The target is an HxlR family DNA-binding transcriptional regulator from Propionibacteriales: MAQPFDVFDPTCPSRELVDHVIDRWGALVVVALLDSPHRFSETARAVGGISDRMLSRTLATLTADGLVTRSEQPGQRVEYSLTSPGRRVATAMEGLVGAIYEVMPDVMAARAQQAPTPVLS

The starting design is a 78-residue minibinder: MSEKEEEVLKEIKELRKKMSKRGKKFADRLIKIFEKGELEKAEAVAKSMAKHFARNKPKDGELFKEILELIRKLRREQ

The predicted pose of the binder on its target:
């Protein structure tokens, strides 16, 4: 019988997907694609701070995982879009973004309490 | 919660009804903060949510901007 998927097992194939999606670029790329297909440059702008090399690598990885597909229509520019599984994953990642926004005021308050003591003189 | 805060909350819930499924999930997080009376946090969160949807769900982005302005007006009146 096939073994169950276990994201806490570093040798499980599902752990590889966690690594691809939750790394600093994968989640942002799939969230950027939620509403529409994007050209490469549009994806780079939407994510912000990603190099072309890193974006190319991220898109290739997500495509090999079957989360993203690349359109190759004659006479049209290449676009990247989510597959059905990719949309399920991207929707969950957008939920994480929502939770991050919800807690950021608390995070900023906590960070301010850890700030170095000002130099007095 | 004050009567004015309850009136604004009612308006926020009406704006939520107009949102996409994705927008409603974000609005529910915002409403919880507002219901706790944490208006400064609600304002900060509404601003982030408006920006988030402005690029890829412009109707939802505009609805969050309306919510942001309601909260700002409420805070100015207190």
């Amino acid at each position: 019988m096939a073994q169950p998927f276990d994201v806490f097992d570093p040798t499980c194939p599902s752990r590889e997907l966690v690594d691809h999606v939750i790394d600093r670029w994968g989640a942002l790329v799939v969230v950027a694609l939620l509403d529409s297909p994007h050209r490469f440059s549009e994806t780079a702008r939407a994510v912000g701070g990603i190099s072309d090399r890193m974006l190319s690598r991220t898109l290739a990885t997500l495509t090999a995982d079957g989360l993203v597909t690349r359109s190759e229509q004659p006479g049209q520019r290449v676009e990247y879009s989510l597959t059905s599984p990719g949309r399920r994953v991207a929707t969950a990642m957008e939920g994480l973004v929502g939770a991050i926004y919800e807690v950021m005021p608390d995070v900023m308050a906590a960070r301010a309490q850890q700030a170095p003591t000002p130099v007095l003189s | 919660m004050s009567e004015k805060e309850e009136e604004v909350l009612k308006e926020i819930k009406e704006l939520r009804k107009k949102m996409s499924k994705r927008g409603k999930k974000f609005a529910d997080r915002l409403i919880k903060i507002f219901e706790k009376g944490e208006l400064e946090k609600a304002e900060a969160v509404a601003k982030s949510m408006a920006k988030h949807f402005a690029r890829n769900k412009p109707k939802d982005g505009e609805l969050f901007k309306e919510i942001l302005e309601l909260i700002r007006k409420l805070r100015r009146e207190q």

The site is a mostly helical surface with the acidic target residues Asp35, Glu94, Glu102 and Asp106 set among uncharged ones such as Gly98, Tyr101 and Pro105. The binder meets it mainly with helices 2 and 3. All structures and binding outcomes here are computed predictions, not measurements. Each design changes the best binder so far, called the baseline.

## Design 1: H52Y

Think of H52Y as a predicted upgrade to binding. On binder helix 3, His52 hydrogen bonds to target Glu94 and rests against Tyr101. Tyrosine keeps both contacts and also packs against target Val31, Glu94 and Val97, suggesting that the larger ring fills the site better. This becomes the baseline.

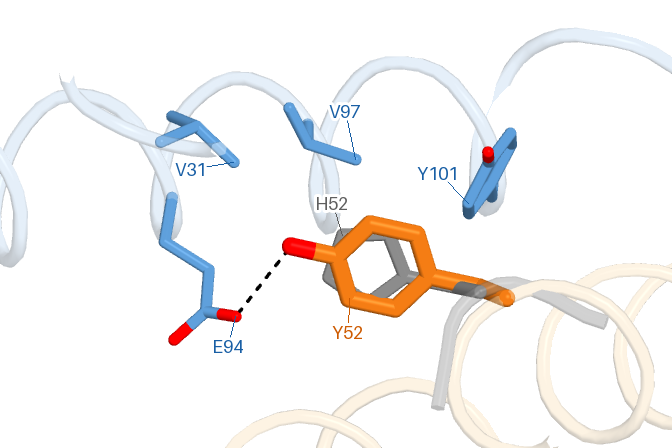
H52Y with target Val31, Glu94, Val97 and Tyr101; close-ups show the old side chain in gray, the new in orange and target residues in blue. Only one of the repeated predictions is pictured each time, with dashes for its possible hydrogen bonds; a bond that most other predictions lack is treated as absent in the text.

## Design 2: R22Y and N56T

One would expect the R22Y, N56T variant to bind far more weakly than the baseline. Binder Arg22, on helix 2, forms salt bridges with target Asp35 and Glu94, and binder Asn56, on helix 3, hydrogen bonds to that same aspartate. The variant cannot be placed reliably. Losing the positive charge is a plausible cause, though neither change is isolated. Both are dropped.

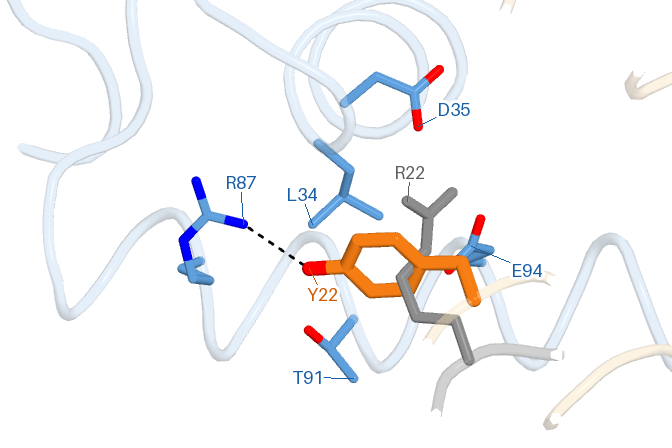
R22Y with target Leu34, Asp35, Arg87, Thr91 and Glu94.

## Design 3: Y52A and R55Y

With Y52A and R55Y, predicted affinity is far lower than the baseline's. Alanine removes the ring that spans target Val31, Glu94, Val97 and Tyr101, while binder Arg55, also on helix 3, only grazes target Ala46 beforehand. No dependable complex emerges, and the missing ring is the likelier reason. The baseline stands.

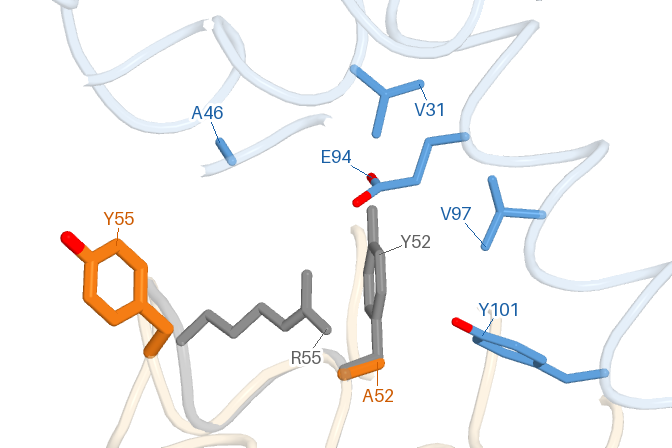
Y52A and R55Y laid onto the earlier design's pose, with target Val31, Ala46, Glu94, Val97 and Tyr101.

## Design 4: F26D

Following F26D, modelled binding is greatly reduced. On binder helix 2, Phe26 lies across target Glu94, Val97, Gly98 and Tyr101. With aspartate, the binder's position is uncertain, probably because a broad nonpolar face gives way to a negative charge beside an acidic target residue. Phenylalanine stays.

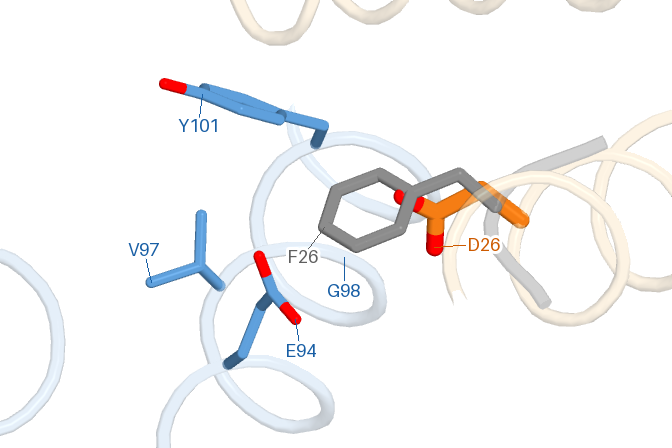
F26D with target Glu94, Val97, Gly98 and Tyr101.

## Design 5: M49F and P58N

For predicted binding, M49F with P58N is beneficial. Neither binder Met49, on helix 3, nor Pro58, in a loop, has a stable target contact. Phe49 now meets target Tyr101, Asn58 brushes target Asp35, and the backbone of binder Lys57 hydrogen bonds to that aspartate. These gains seem to outweigh binder Phe26 losing touch with target Val97 and Tyr101. Both changes enter the baseline, their separate shares unknown.

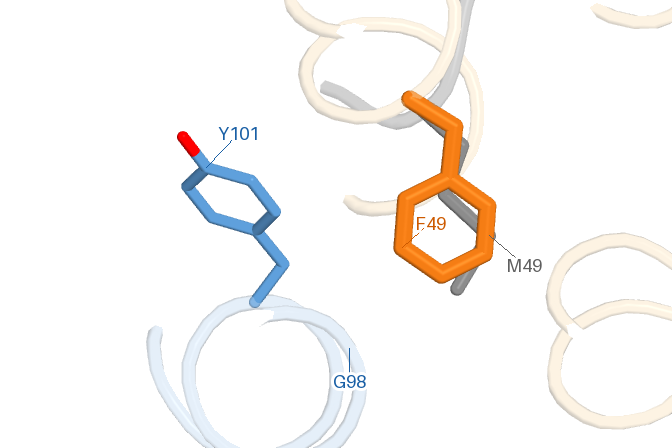
M49F with target Gly98 and Tyr101.

## Design 6: R29T and K41L

The R29T, K41L variant shows a large loss in computed affinity. Binder Arg29, on helix 2, pairs with target Glu102, hydrogen bonds to the Gly95 backbone and covers Gly98 and Ala99. Binder Lys41, on helix 3, pairs with target Asp106 and leans on Pro105. Neither replacement can form a salt bridge, which may be why the variant finds no convincing placement. It is set aside.

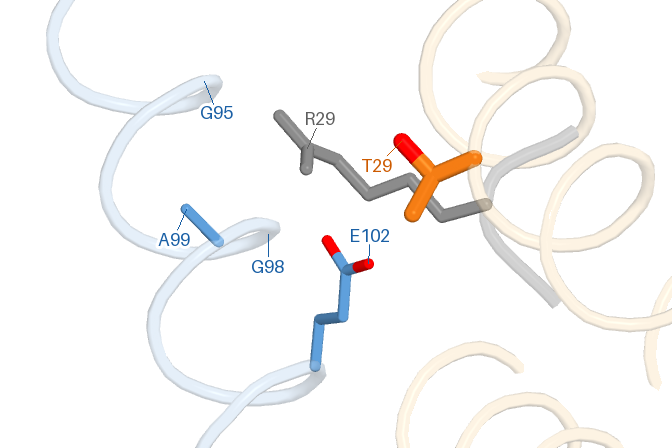
R29T with target Gly95, Gly98, Ala99 and Glu102.

## Design 7: K36R and N56F

Think of K36R with N56F as neutral for predicted binding. Binder position 36, on helix 2, makes no lasting target contact with either side chain, and Phe56 sits against target Asp35 as Asn56 does. With no new partner gained, the tie is understandable. Neither change is kept.

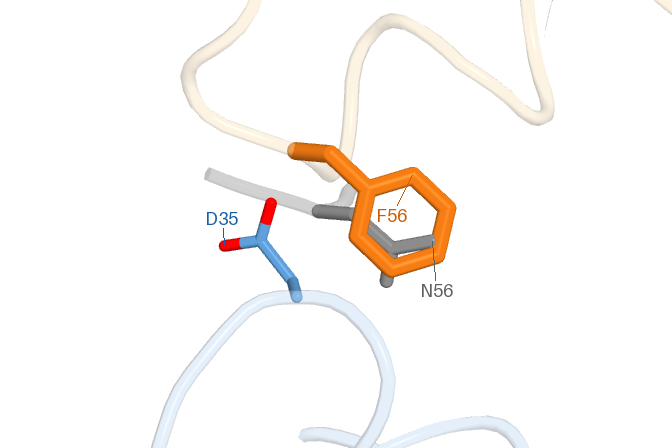
N56F with target Asp35.

## Design 8: K41G and N56S

One would expect the K41G, N56S variant to bind more weakly than the baseline. Gly41 loses the salt bridge to target Asp106 and hardly reaches Pro105, while binder Val45 loses contact with target Glu102. Ser56 hydrogen bonds to target Asp35, apparently too little to compensate. The baseline is unchanged.

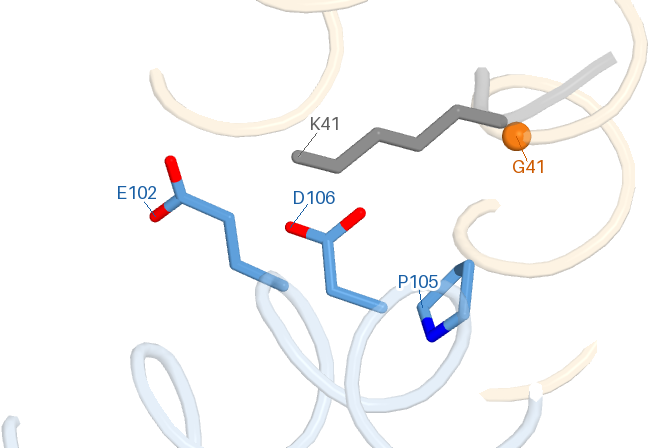
K41G with target Glu102, Pro105 and Asp106.

## Design 9: F49L and Y52A

With F49L and Y52A, modelled affinity is far lower than the baseline's. Both original rings contact target Tyr101, and binder Tyr52 also supplies a hydrogen bond to target Glu94. Without them, no trustworthy arrangement is found. Design 3 shares Y52A and fares similarly, which points to the tyrosine without clearing F49L. Both rings stay.

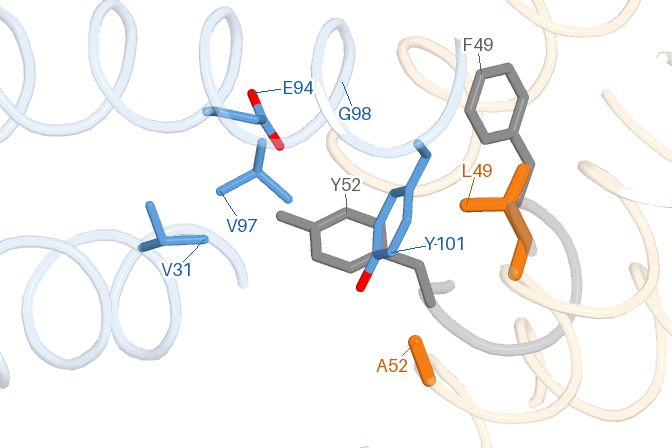
Y52A and F49L with target Val31, Glu94, Val97, Gly98 and Tyr101.

## Design 10: A50M and N56F

Following A50M and N56F, predicted binding is enhanced. Phe56 now touches target Ala32 as well as Asp35, although binder Lys57 loses its backbone hydrogen bond to the latter. Binder position 50, on helix 3, has no consistent target contact before or after. Since N56F is neutral alongside K36R, Met50 may help indirectly, but the contacts do not show how. The pair joins the baseline.

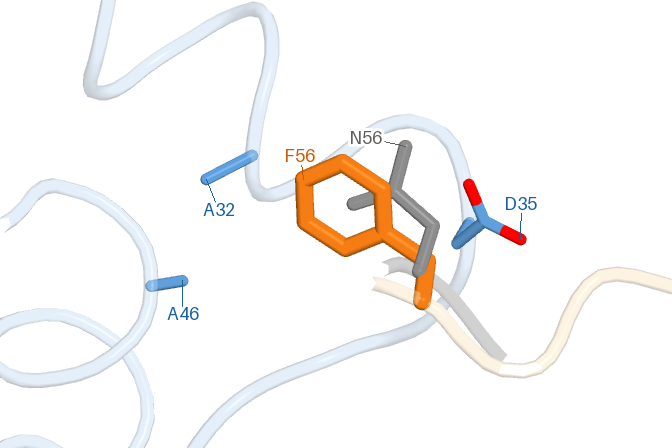
N56F with target Ala32, Asp35 and Ala46.

## Design 11: R29K and K41R

For modelled binding, R29K with K41R is harmful. Both salt bridges survive, and Arg41 adds a hydrogen bond to the backbone of target Glu102. However, Lys29 lacks arginine's hydrogen bond to target Gly95 and its contact with Ala99, and binder Val45 parts from target Pro105. Charge alone therefore seems insufficient across this pair, and the swap is discarded.

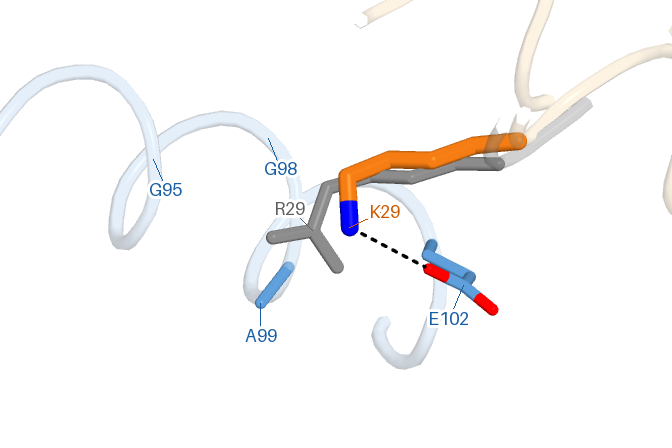
R29K with target Gly95, Gly98, Ala99 and Glu102.

## Design 12: R22Y and R55Y

The R22Y, R55Y variant shows a steep loss in predicted affinity. In the baseline, binder Arg22 bridges target Asp35 and Glu94, and binder Arg55 hydrogen bonds to the backbone of target Ala46. The variant's placement is too uncertain to read contacts from. Removing two positive charges at an acidic site is a reasonable explanation, and both arginines remain.

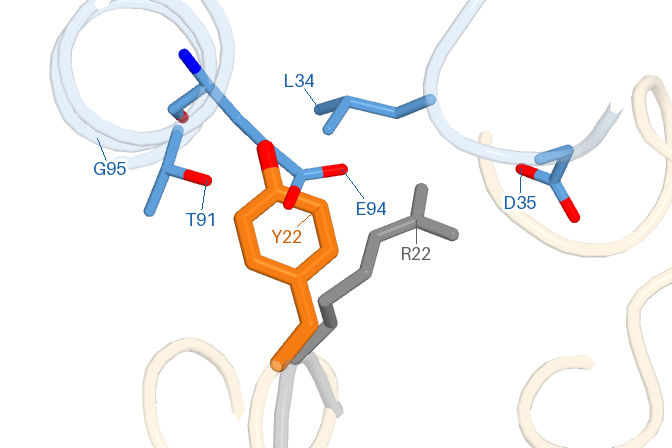
R22Y laid onto the earlier design's pose, with target Leu34, Asp35, Thr91, Glu94 and Gly95.

## Design 13: R22H

Think of R22H as a major downgrade to predicted binding. His22 touches target Thr91 and Glu94 and hydrogen bonds to the latter, but both salt bridges disappear, as does the contact of binder Phe56 with target Ala32. This single change suggests that the position needs arginine's charge and reach, which the shorter, mostly neutral histidine lacks. The baseline holds.

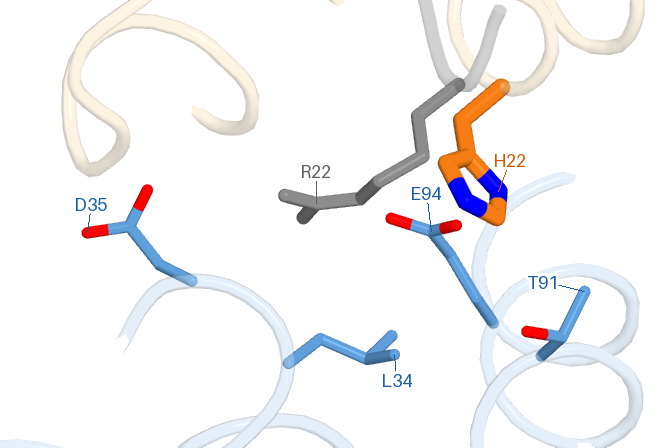
R22H with target Leu34, Asp35, Thr91 and Glu94.

## Design 14: K17E and I33V

With K17E and I33V, computed affinity is about the same as the baseline's. Binder position 17, on helix 1, does not engage the target steadily with either charge. Position 33, on helix 2, only skims target Glu102 as isoleucine or valine. Little at the interface seems to be at stake, and neither change is adopted.

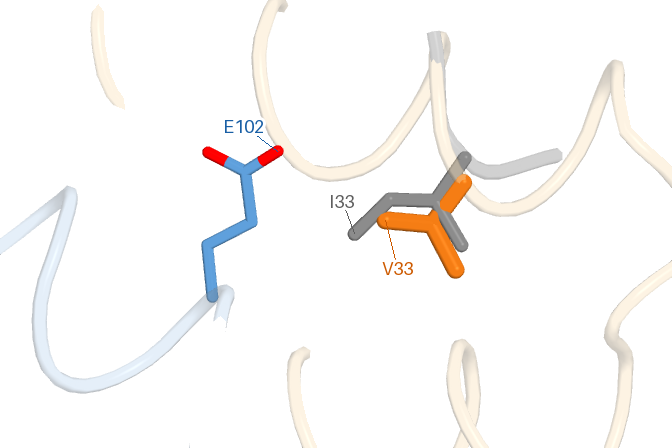
I33V with target Glu102.

## Design 15: A44M

Following A44M, predicted binding is essentially unaltered. On binder helix 3, the longer methionine turns a glancing contact with target Pro105 into fuller packing. The contacts do not explain why this brings no benefit. Alanine is retained.

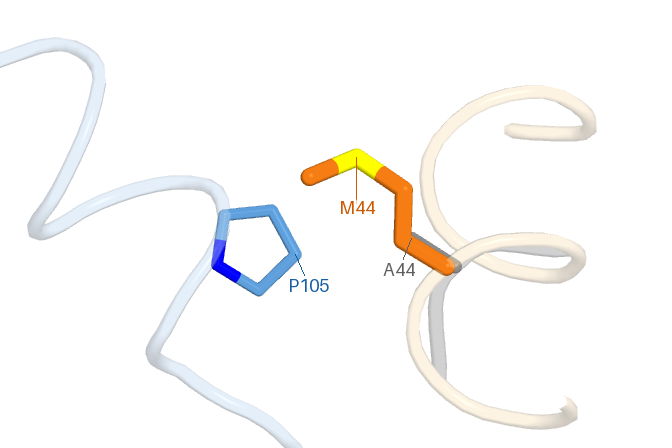
A44M with target Pro105.

## Design 16: E6L

For modelled binding, E6L is inconsequential. Neither glutamate nor leucine at this position on binder helix 1 keeps contact with the target, so the lost charge presumably goes unfelt there. The change is not carried forward.

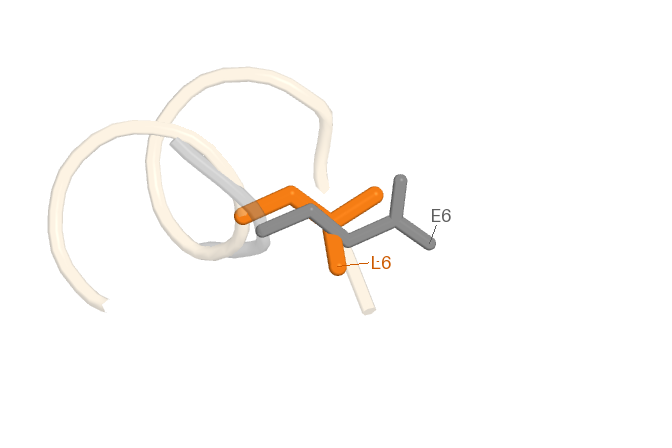
E6L, with no target residue near enough to draw.

## Design 17: Y52L

The Y52L variant shows a large loss in predicted affinity. Leu52 still meets target Val97 and Tyr101 but loses Val31 and Glu94, including the hydrogen bond. A new contact between binder Arg22 and target Leu34 does not make up for it. Hydrophobicity alone appears unable to replace tyrosine's long ring and hydroxyl, and the change is rejected.

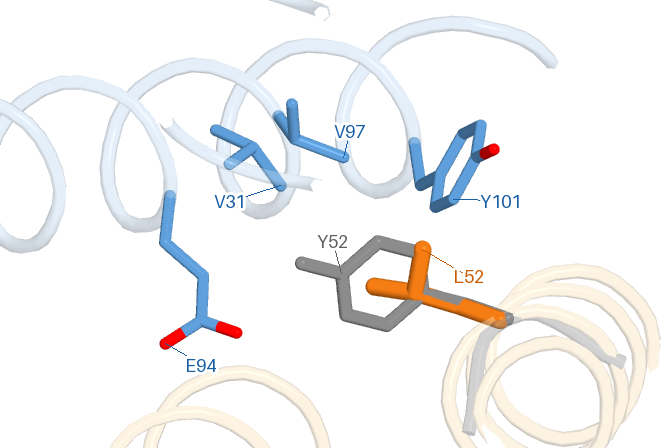
Y52L with target Val31, Glu94, Val97 and Tyr101.

## The final design

The best overall is design 10, which carries M49F, A50M, H52Y, N56F and P58N. Its interface is modelled with confidence, and it is predicted to bind far better than the start.

Its sequence is: MSEKEEEVLKEIKELRKKMSKRGKKFADRLIKIFEKGELEKAEAVAKSFMKYFARFKNKDGELFKEILELIRKLRREQ

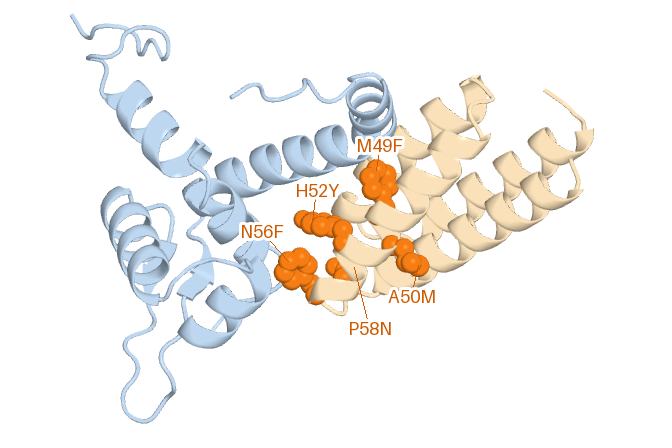
The whole final complex, with the target pale blue, the binder pale orange and side chains that differ from the start as orange spheres.

## What this target wants

The predictions favor an aromatic center flanked by positive charges. Single changes give the firmest evidence for three binder residues: Tyr52, which packs among target Val31, Val97 and Tyr101 and hydrogen bonds to Glu94; Phe26, over target Glu94 and Gly98; and Arg22, bridging target Asp35 and Glu94.

Paired changes support binder Arg29, reaching target Glu102 and the Gly95 backbone, and binder Lys41, facing target Asp106. They also favor binder Phe49 against target Tyr101 together with binder Asn58 near target Asp35, and binder Phe56 against target Ala32 and Asp35 when binder Met50 accompanies it. The changes tried at binder positions 6, 17, 33, 36 and 44 bring no evident gain.

The predictions argue against shrinking binder Tyr52, putting an acid at position 26, removing the positive charges that face the target's acidic residues, or assuming that lysine and arginine are interchangeable.